# Nanobody design against bacterial uracil-DNA glycosylase

Target, bacterial uracil-DNA glycosylase: MAMLINLTAVKYCAFCKYWWDPACQYIKPNINTQWYIEPSGRCRCIKRGTDTLANQTCQNYICKIEL

Starting nanobody, numbered sequentially along the chain: QVQLVESGGGLVQAGGSLRLSCAASGFTYSRRYAHWYRQAPGKEREWVAAIDYKDGDTHYADSVKGRFTISRDNAKNTVYLQMNSLKPEDTAVYYCNVNAYSSRYGLYNYWGQGTQVTVSA

Here is the predicted structure of the unmutated complex.
């Protein structure tokens, strides 16, 4: 079930450049900085070498979304 | 309209080299990543390499590390894949893929039509 969140208020893996979801299948833009996220999404973090959930946080977080 | 055109494929003997090019045009938003993917007959498309347009970071699949190098020339709007020490297992159609991620304008994911690479023993 998708969640609506503010991109600037979180450091979720789903928005991280290192979380391997280049097609962005687990996030969708809404209005301004609001985004839908599928929290059950799971992908490899290529920096850590392990899988994480879309709504986990990461020490190496770098946002891939241009504001 | 966005276009990605791959070139540089061909037939090469094992141990040889090829350089693939992906010429991009028509982008009006900042690009985030370029990728190379490949697909051999009867197999699923697999990721090969990525370059981040913003900071130049590169990433490679384990099967190509040390042999392939992804690079870019922003002035020519072109991304390259230098493939050295080619093996028959590298035989595939190679696809260029470019992503753009914008909170203002959305998520864009563009593919080229592919270029064939054939590596003979």
């Amino acid at each position: 079930m998708a969640m609506l969140i503010n991109l600037t208020a979180v450091k979720y893996c789903a928005f991280c450049k290192y979380w391997w979801d280049p097609a962005c299948q687990y996030i969708k833009p809404n209005i301004n900085t609001q985004w839908y996220i599928e929290p059950s999404g799971r992908c490899r973090c290529i920096k850590r070498g392990t899988d994480t959930l879309a709504n986990q946080t990461c020490q190496n977080y770098i946002c891939k979304i241009e504001l | 309209q966005v276009q990605l055109v791959e070139s540089g494929g061909g037939l090469v003997q094992a141990g040889g080299s090829l350089r693939l090019s992906c010429a991009a045009s028509g982008f009006t938003y900042s690009r985030r990543y370029a990728h190379w993917y490949r697909q051999a007959p009867g197999k699923e498309r697999e990721w090969v390499a990525a370059i981040d347009y913003k900071d130049g970071d590169t990433h490679y699949a384990d099967s190509v590390k040390g042999r392939f190098t992804i690079s870019r020339d922003n002035a020519k709007n072109t991304v390259y894949l230098q493939m050295n020490s080619l093996k028959p297992e590298d035989t595939a159609v190679y696809y260029c893929n470019v992503n753009a991620y914008s909170s203002r304008y959305g998520l864009y994911n563009y593919w080229g039509q592919g270029t064939q690479v054939t590596v003979s023993a």

All structures and binding outcomes here are computed predictions, not assay results.

## Round 1: Ser103Ala

In the binder's CDR3, Ser103 hydrogen-bonds to the target's Trp35 and Asn32 backbone, packs against Leu67 and pairs backbones with Glu66. With alanine, predicted affinity falls. Ala103 keeps the backbone pairing and touches Asn32 and Leu67, but the hydroxyl's bonds are gone, which probably explains the loss. The starting design remains the parent.

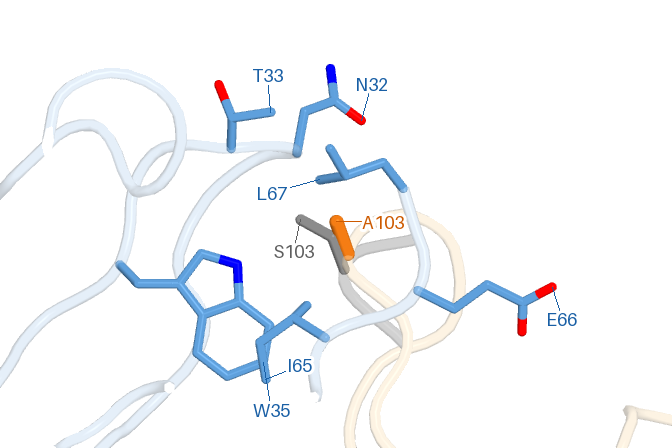
Ser103Ala near target Asn32, Trp35, Glu66 and Leu67, with the old side chain gray, the new one orange and target residues blue. Throughout, dashed lines are the polar contacts of just the one model drawn; the discussion ignores those that don't recur across predictions.

## Round 2: Ser102Ile

CDR3's Ser102 only grazes target Trp35, Ile65 and Glu66. The modelled interaction gets much weaker with isoleucine, and no reliable pose emerges. A larger residue may disturb the backbone pairing that its neighbors on both sides make with the target's Glu66.

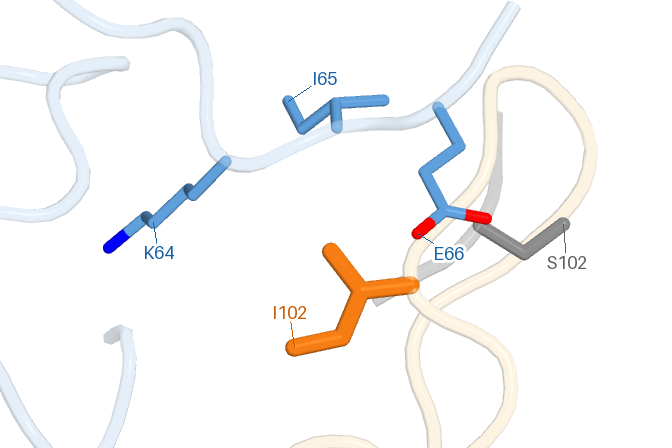
Ser102Ile with target Lys64, Ile65 and Glu66.

## Round 3: Tyr101Phe, Ser103Ala and Asn109Arg

These swaps all lie in CDR3. Tyr101 hydrogen-bonds to the target's Pro22 backbone, rests against Pro22, Cys24, Lys64 and Ile65, and pairs backbones with Glu66. Ser103 bonds as in round 1, and Asn109 brushes target Ala23. Predicted affinity rises, and this design becomes the parent.

Phe101 trades Pro22 for target Ile27, while Ala103 touches Thr33 and Leu67. Arg109 lies against Ala23 and Cys24 and bonds to the Ala23 backbone. Binder Asn99 takes over the bond to Pro22, although binder Asp55 and Asp57 lose salt bridges to target Lys17. Since Ser103Ala alone was unfavorable, the gain probably involves position 101, 109 or both.

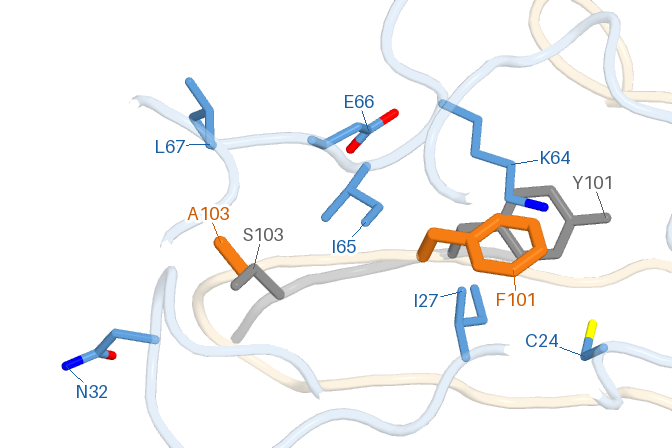
Tyr101Phe and Ser103Ala among target Cys24, Ile27, Asn32, Lys64, Ile65 and Leu67.

## Round 4: Phe101Ser

The binder's Phe101 sits among target Cys24, Ile27, Lys64 and Ile65. Serine brings a steep fall in predicted affinity. It keeps the Glu66 backbone pairing but packs only against Ile65, likely leaving a greasy patch uncovered. The return of the Asp55 and Asp57 salt bridges does not compensate.

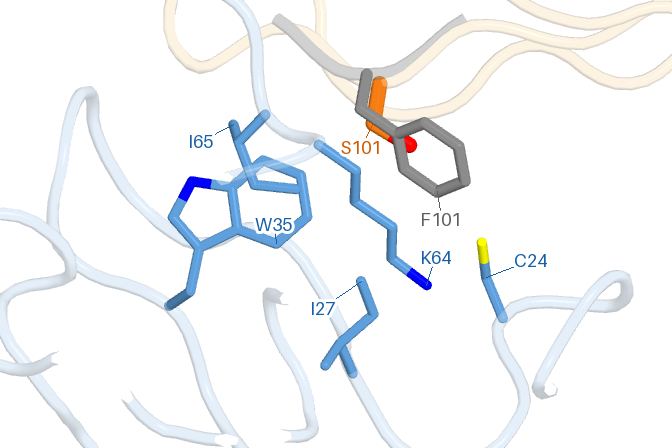
Phe101Ser with target Cys24, Ile27, Lys64 and Ile65.

## Round 5: Ser102Asn

Binder Ser102, at the fringe of target Trp35, Ile65 and Glu66, becomes asparagine. Predicted affinity falls sharply, and the binder cannot be placed with confidence. Polar and nonpolar replacements have fared alike, suggesting that size is the obstacle.

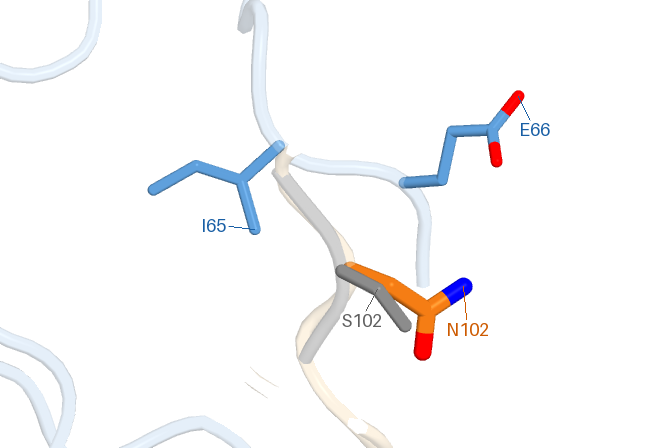
Ser102Asn beside target Ile65 and Glu66.

## Round 6: Tyr53Ile

Tyr53 in CDR2 has no lasting contact with the target. With isoleucine the modelled interaction gets stronger, giving a new parent. Ile53 makes no steady contact either, but binder Arg31 now touches target Glu66 and forms a backbone hydrogen bond with it, while approaching the like-charged Lys17. The effect may be indirect, through the seating of the loops.

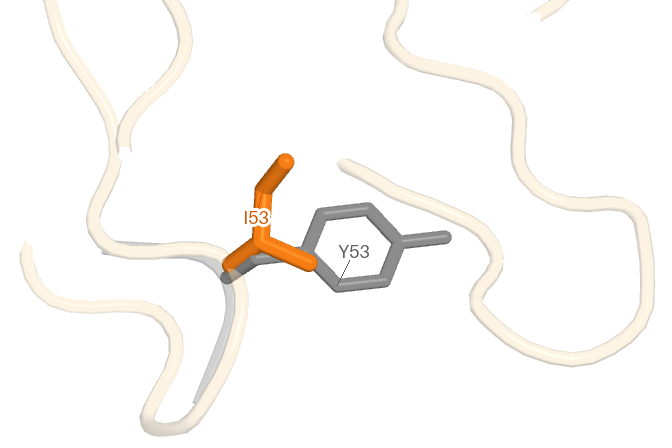
Tyr53Ile, with the old binder laid onto the new pose and no target residue close enough to draw.

## Round 7: Asp52Ser

CDR2's Asp52 packs against target Lys17 and forms a salt bridge with it. The swap makes the modelled interaction far weaker. Ser52 still hydrogen-bonds to Lys17, but a neutral hydroxyl is probably a poor substitute for the charge. Binder Arg31 also leaves Glu66.

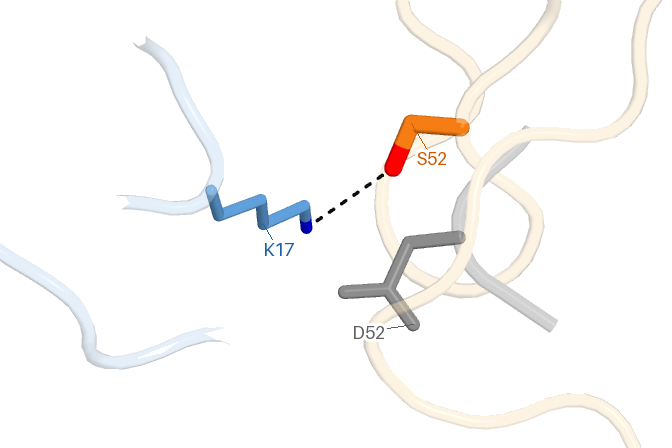
Asp52Ser next to target Lys17.

## Round 8: Arg109Lys

In the parent, CDR3's Arg109 lies against target Ala23 and Cys24. Predicted affinity falls with lysine. Lys109 bonds to the Ala23 backbone but packs only on Cys24, and binder Arg31 loses its hold on Glu66. The charge is unchanged, so arginine's broad, flat tip may be what suits this surface.

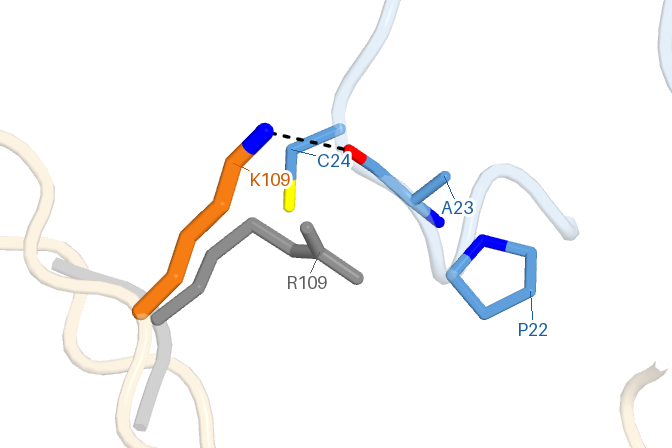
Arg109Lys with target Pro22, Ala23 and Cys24.

## Round 9: Tyr33Arg, Asp57Val and Gly106Ser

CDR1's Tyr33 rests against target Lys17 and Lys64, CDR2's Asp57 forms a salt bridge with Lys17, and CDR3's Gly106 skims Pro29 and Trp35. Together the swaps lower predicted affinity greatly and leave no dependable pose. Adding positive charge and removing negative charge near the target's lysines is a plausible cause, though no swap is isolated.

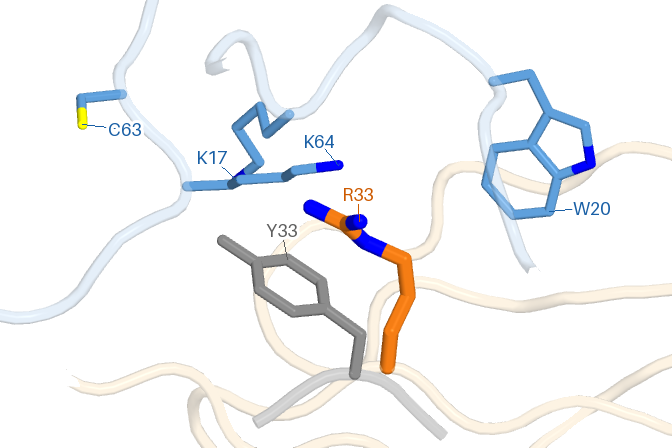
Tyr33Arg with target Lys17, Trp20, Cys63 and Lys64.

## Round 10: His35Trp

CDR1's His35 packs against target Trp20. The modelled interaction gets weaker with tryptophan. The new ring keeps that contact and reaches target Ile46, but binder Asp52 stops packing against Lys17. The extra bulk may shift the binder enough to offset the added surface.

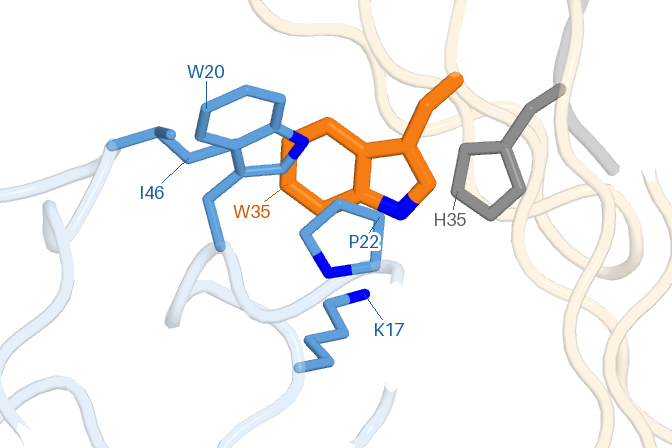
His35Trp with target Lys17, Trp20, Pro22 and Ile46.

## Round 11: Ser30Tyr, Tyr33Phe and Gly106Met

In CDR1, Ser30 hydrogen-bonds to target Glu66 and Tyr33 lies against Lys17 and Lys64. CDR3's Gly106 lightly touches target Pro29 and Trp35. Predicted affinity falls steeply, and the pose becomes uncertain. Crowding at position 30 or 106 is possible, but this round cannot separate the swaps.

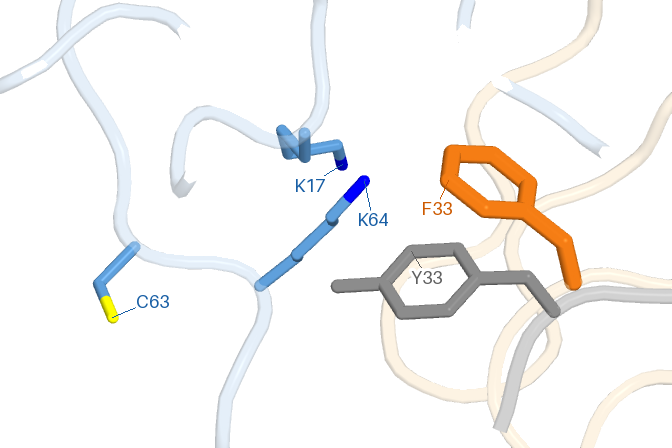
Tyr33Phe with target Lys17, Cys63 and Lys64.

## Round 12: Tyr33Phe

Binder Tyr33, packed against target Lys17 and Lys64, loses its hydroxyl. Predicted affinity rises, and the swap joins the parent. Phe33 touches the same lysines and binder Arg31 loses its backbone bond to Glu66, so the contacts do not explain the gain. The result does suggest that round 11's loss involved its other swaps.

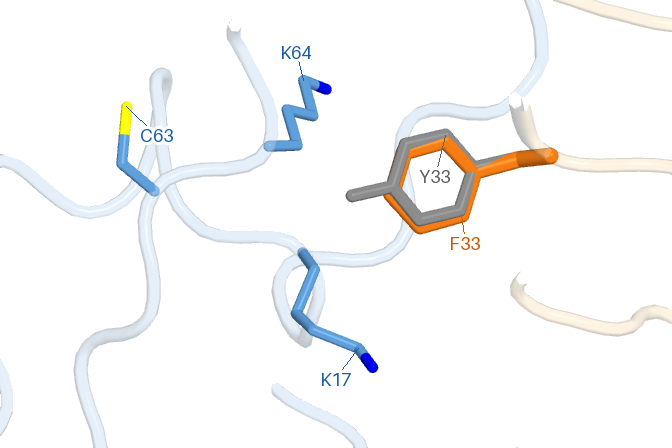
Tyr33Phe as a lone swap, beside target Lys17, Cys63 and Lys64.

## Round 13: Phe33Leu, Asp55Tyr and Ser102Val

Binder Phe33 contacts target Lys17 and Lys64, CDR2's Asp55 forms a salt bridge with Lys17, and Ser102 grazes Trp35, Ile65 and Glu66. The modelled interaction becomes much weaker.

Leu33 moves from Lys64 to target Tyr18, Tyr55 rests on Ile62, and Val102 stays peripheral. Binder Asp57 also switches from target Lys17 to Lys47. The loss of acidic partners for Lys17 may matter, but any of the swaps could contribute.

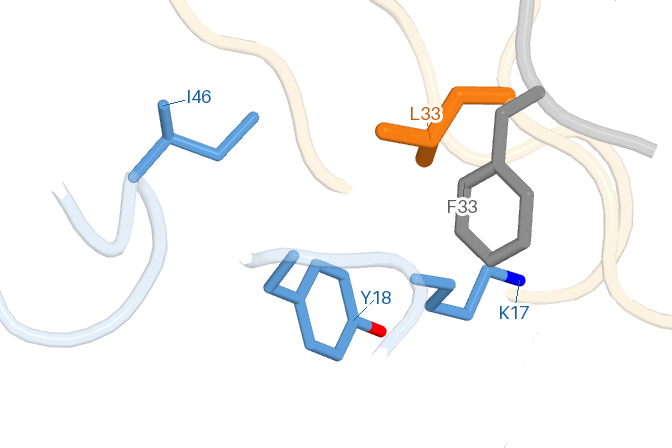
Phe33Leu with target Lys17, Tyr18 and Ile46, the old binder laid onto the new pose.

## Round 14: Phe101Gln

Glutamine replaces the binder ring that packs against target Cys24, Ile27, Lys64 and Ile65. A large fall in predicted affinity follows. Gln101 retains Cys24, Ile65 and the Glu66 backbone pairing, but misses Ile27 and Lys64. Like serine, it is probably too polar and too slight for this patch.

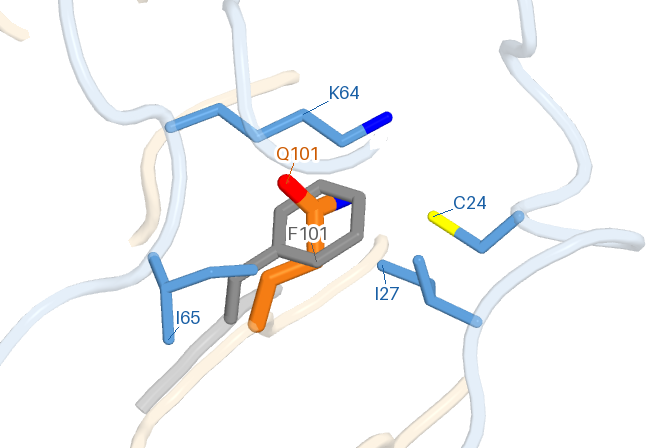
Phe101Gln with target Cys24, Ile27, Lys64 and Ile65.

## Round 15: Phe33Leu

Binder Phe33, lying against target Lys17 and Lys64, becomes leucine with no other change. The modelled interaction gets far weaker. Leu33 still touches both lysines, so the contacts alone do not account for this. An aromatic face may suit their long chains and positive charges better than a branched aliphatic group.

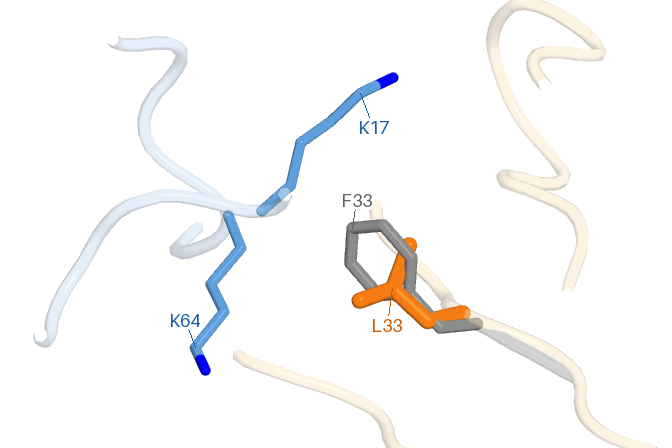
Phe33Leu with target Lys17 and Lys64.

## Round 16: Phe33Thr

Threonine takes the place of the same binder ring beside target Lys17 and Lys64. Predicted affinity falls by a wide margin. Thr33 holds no steady target contact and is likely too short to reach the lysines.

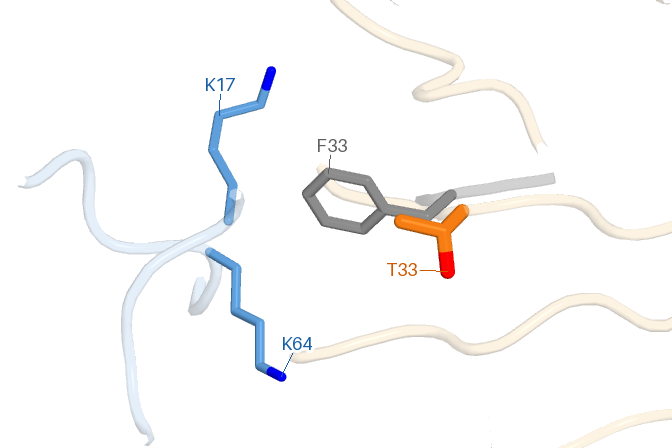
Phe33Thr with target Lys17 and Lys64.

## Round 17: His35Lys

Binder His35 rests against target Trp20. With lysine, the modelled interaction is much weaker. Lys35 touches target Pro22 instead, while binder Phe33 loses Lys64 and Asp52 no longer packs on Lys17. Together with round 10, this suggests that a compact ring fits best here.

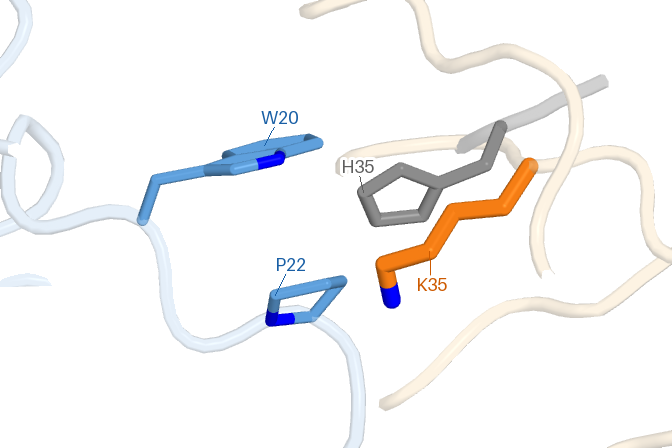
His35Lys with target Trp20 and Pro22.

## Round 18: Arg31Lys, Phe101Trp and Ser102Asp

CDR1's Arg31 touches target Glu66 and sits near Lys17. Binder Phe101 covers target Cys24, Ile27, Lys64 and Ile65, and Ser102 skims Trp35, Ile65 and Glu66. Predicted affinity falls sharply, with no trustworthy pose. Asp102 is a suspect, being larger than serine and acidic near Glu66, but the swaps cannot be judged separately.

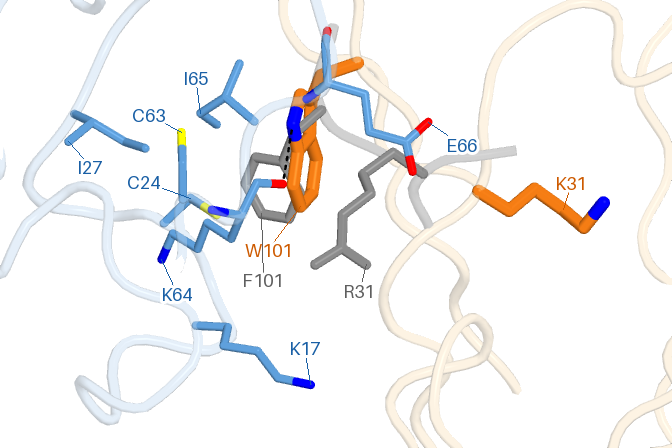
Phe101Trp and Arg31Lys with target Lys17, Cys24, Ile27, Lys64, Ile65 and Glu66.

## Final design

The best design is the parent from round 12, carrying Tyr33Phe, Tyr53Ile, Tyr101Phe, Ser103Ala and Asn109Arg. Its predicted affinity is far above the start's, and its interface is modelled with confidence.

Final sequence: QVQLVESGGGLVQAGGSLRLSCAASGFTYSRRFAHWYRQAPGKEREWVAAIDIKDGDTHYADSVKGRFTISRDNAKNTVYLQMNSLKPEDTAVYYCNVNAFSARYGLYRYWGQGTQVTVSA

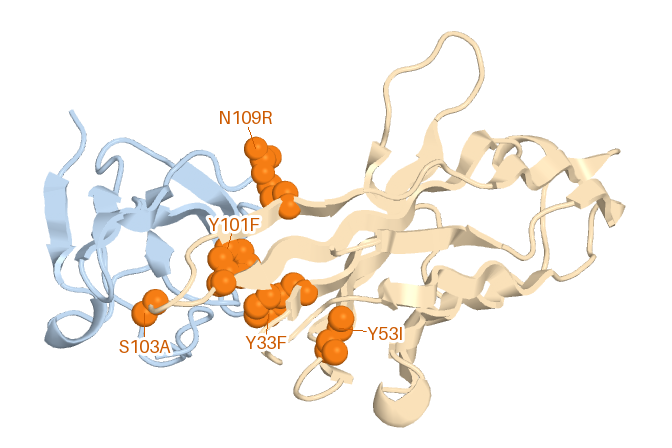
The final complex, with the target pale blue, the binder pale orange and side chains that differ from the start as orange spheres.

## What the target wants

The predictions favor a CDR3 that pairs backbones with target Glu66 through positions 101 and 103. They favor phenylalanine at 101 over the Cys24, Ile27 and Ile65 patch, a small serine at 102, and arginine over lysine at 109, against Ala23. Binder Leu107 adds nonpolar contact with target Pro29 and Trp35, though it is never varied. Ala103 is carried along but is unfavorable alone.

Around target Lys17, they favor phenylalanine at binder position 33 and an acid at 52, supported by Asp55 and Asp57. Against target Trp20, they favor His35, accompanied by binder Trp47 and Ala50. Isoleucine is preferred to tyrosine at 53 despite making no steady contact.

The changes to avoid, by these predictions, are enlarging position 102, putting polar nonaromatic residues at 101, losing the ring at 33, removing the charge at 52, and placing tryptophan or lysine at 35.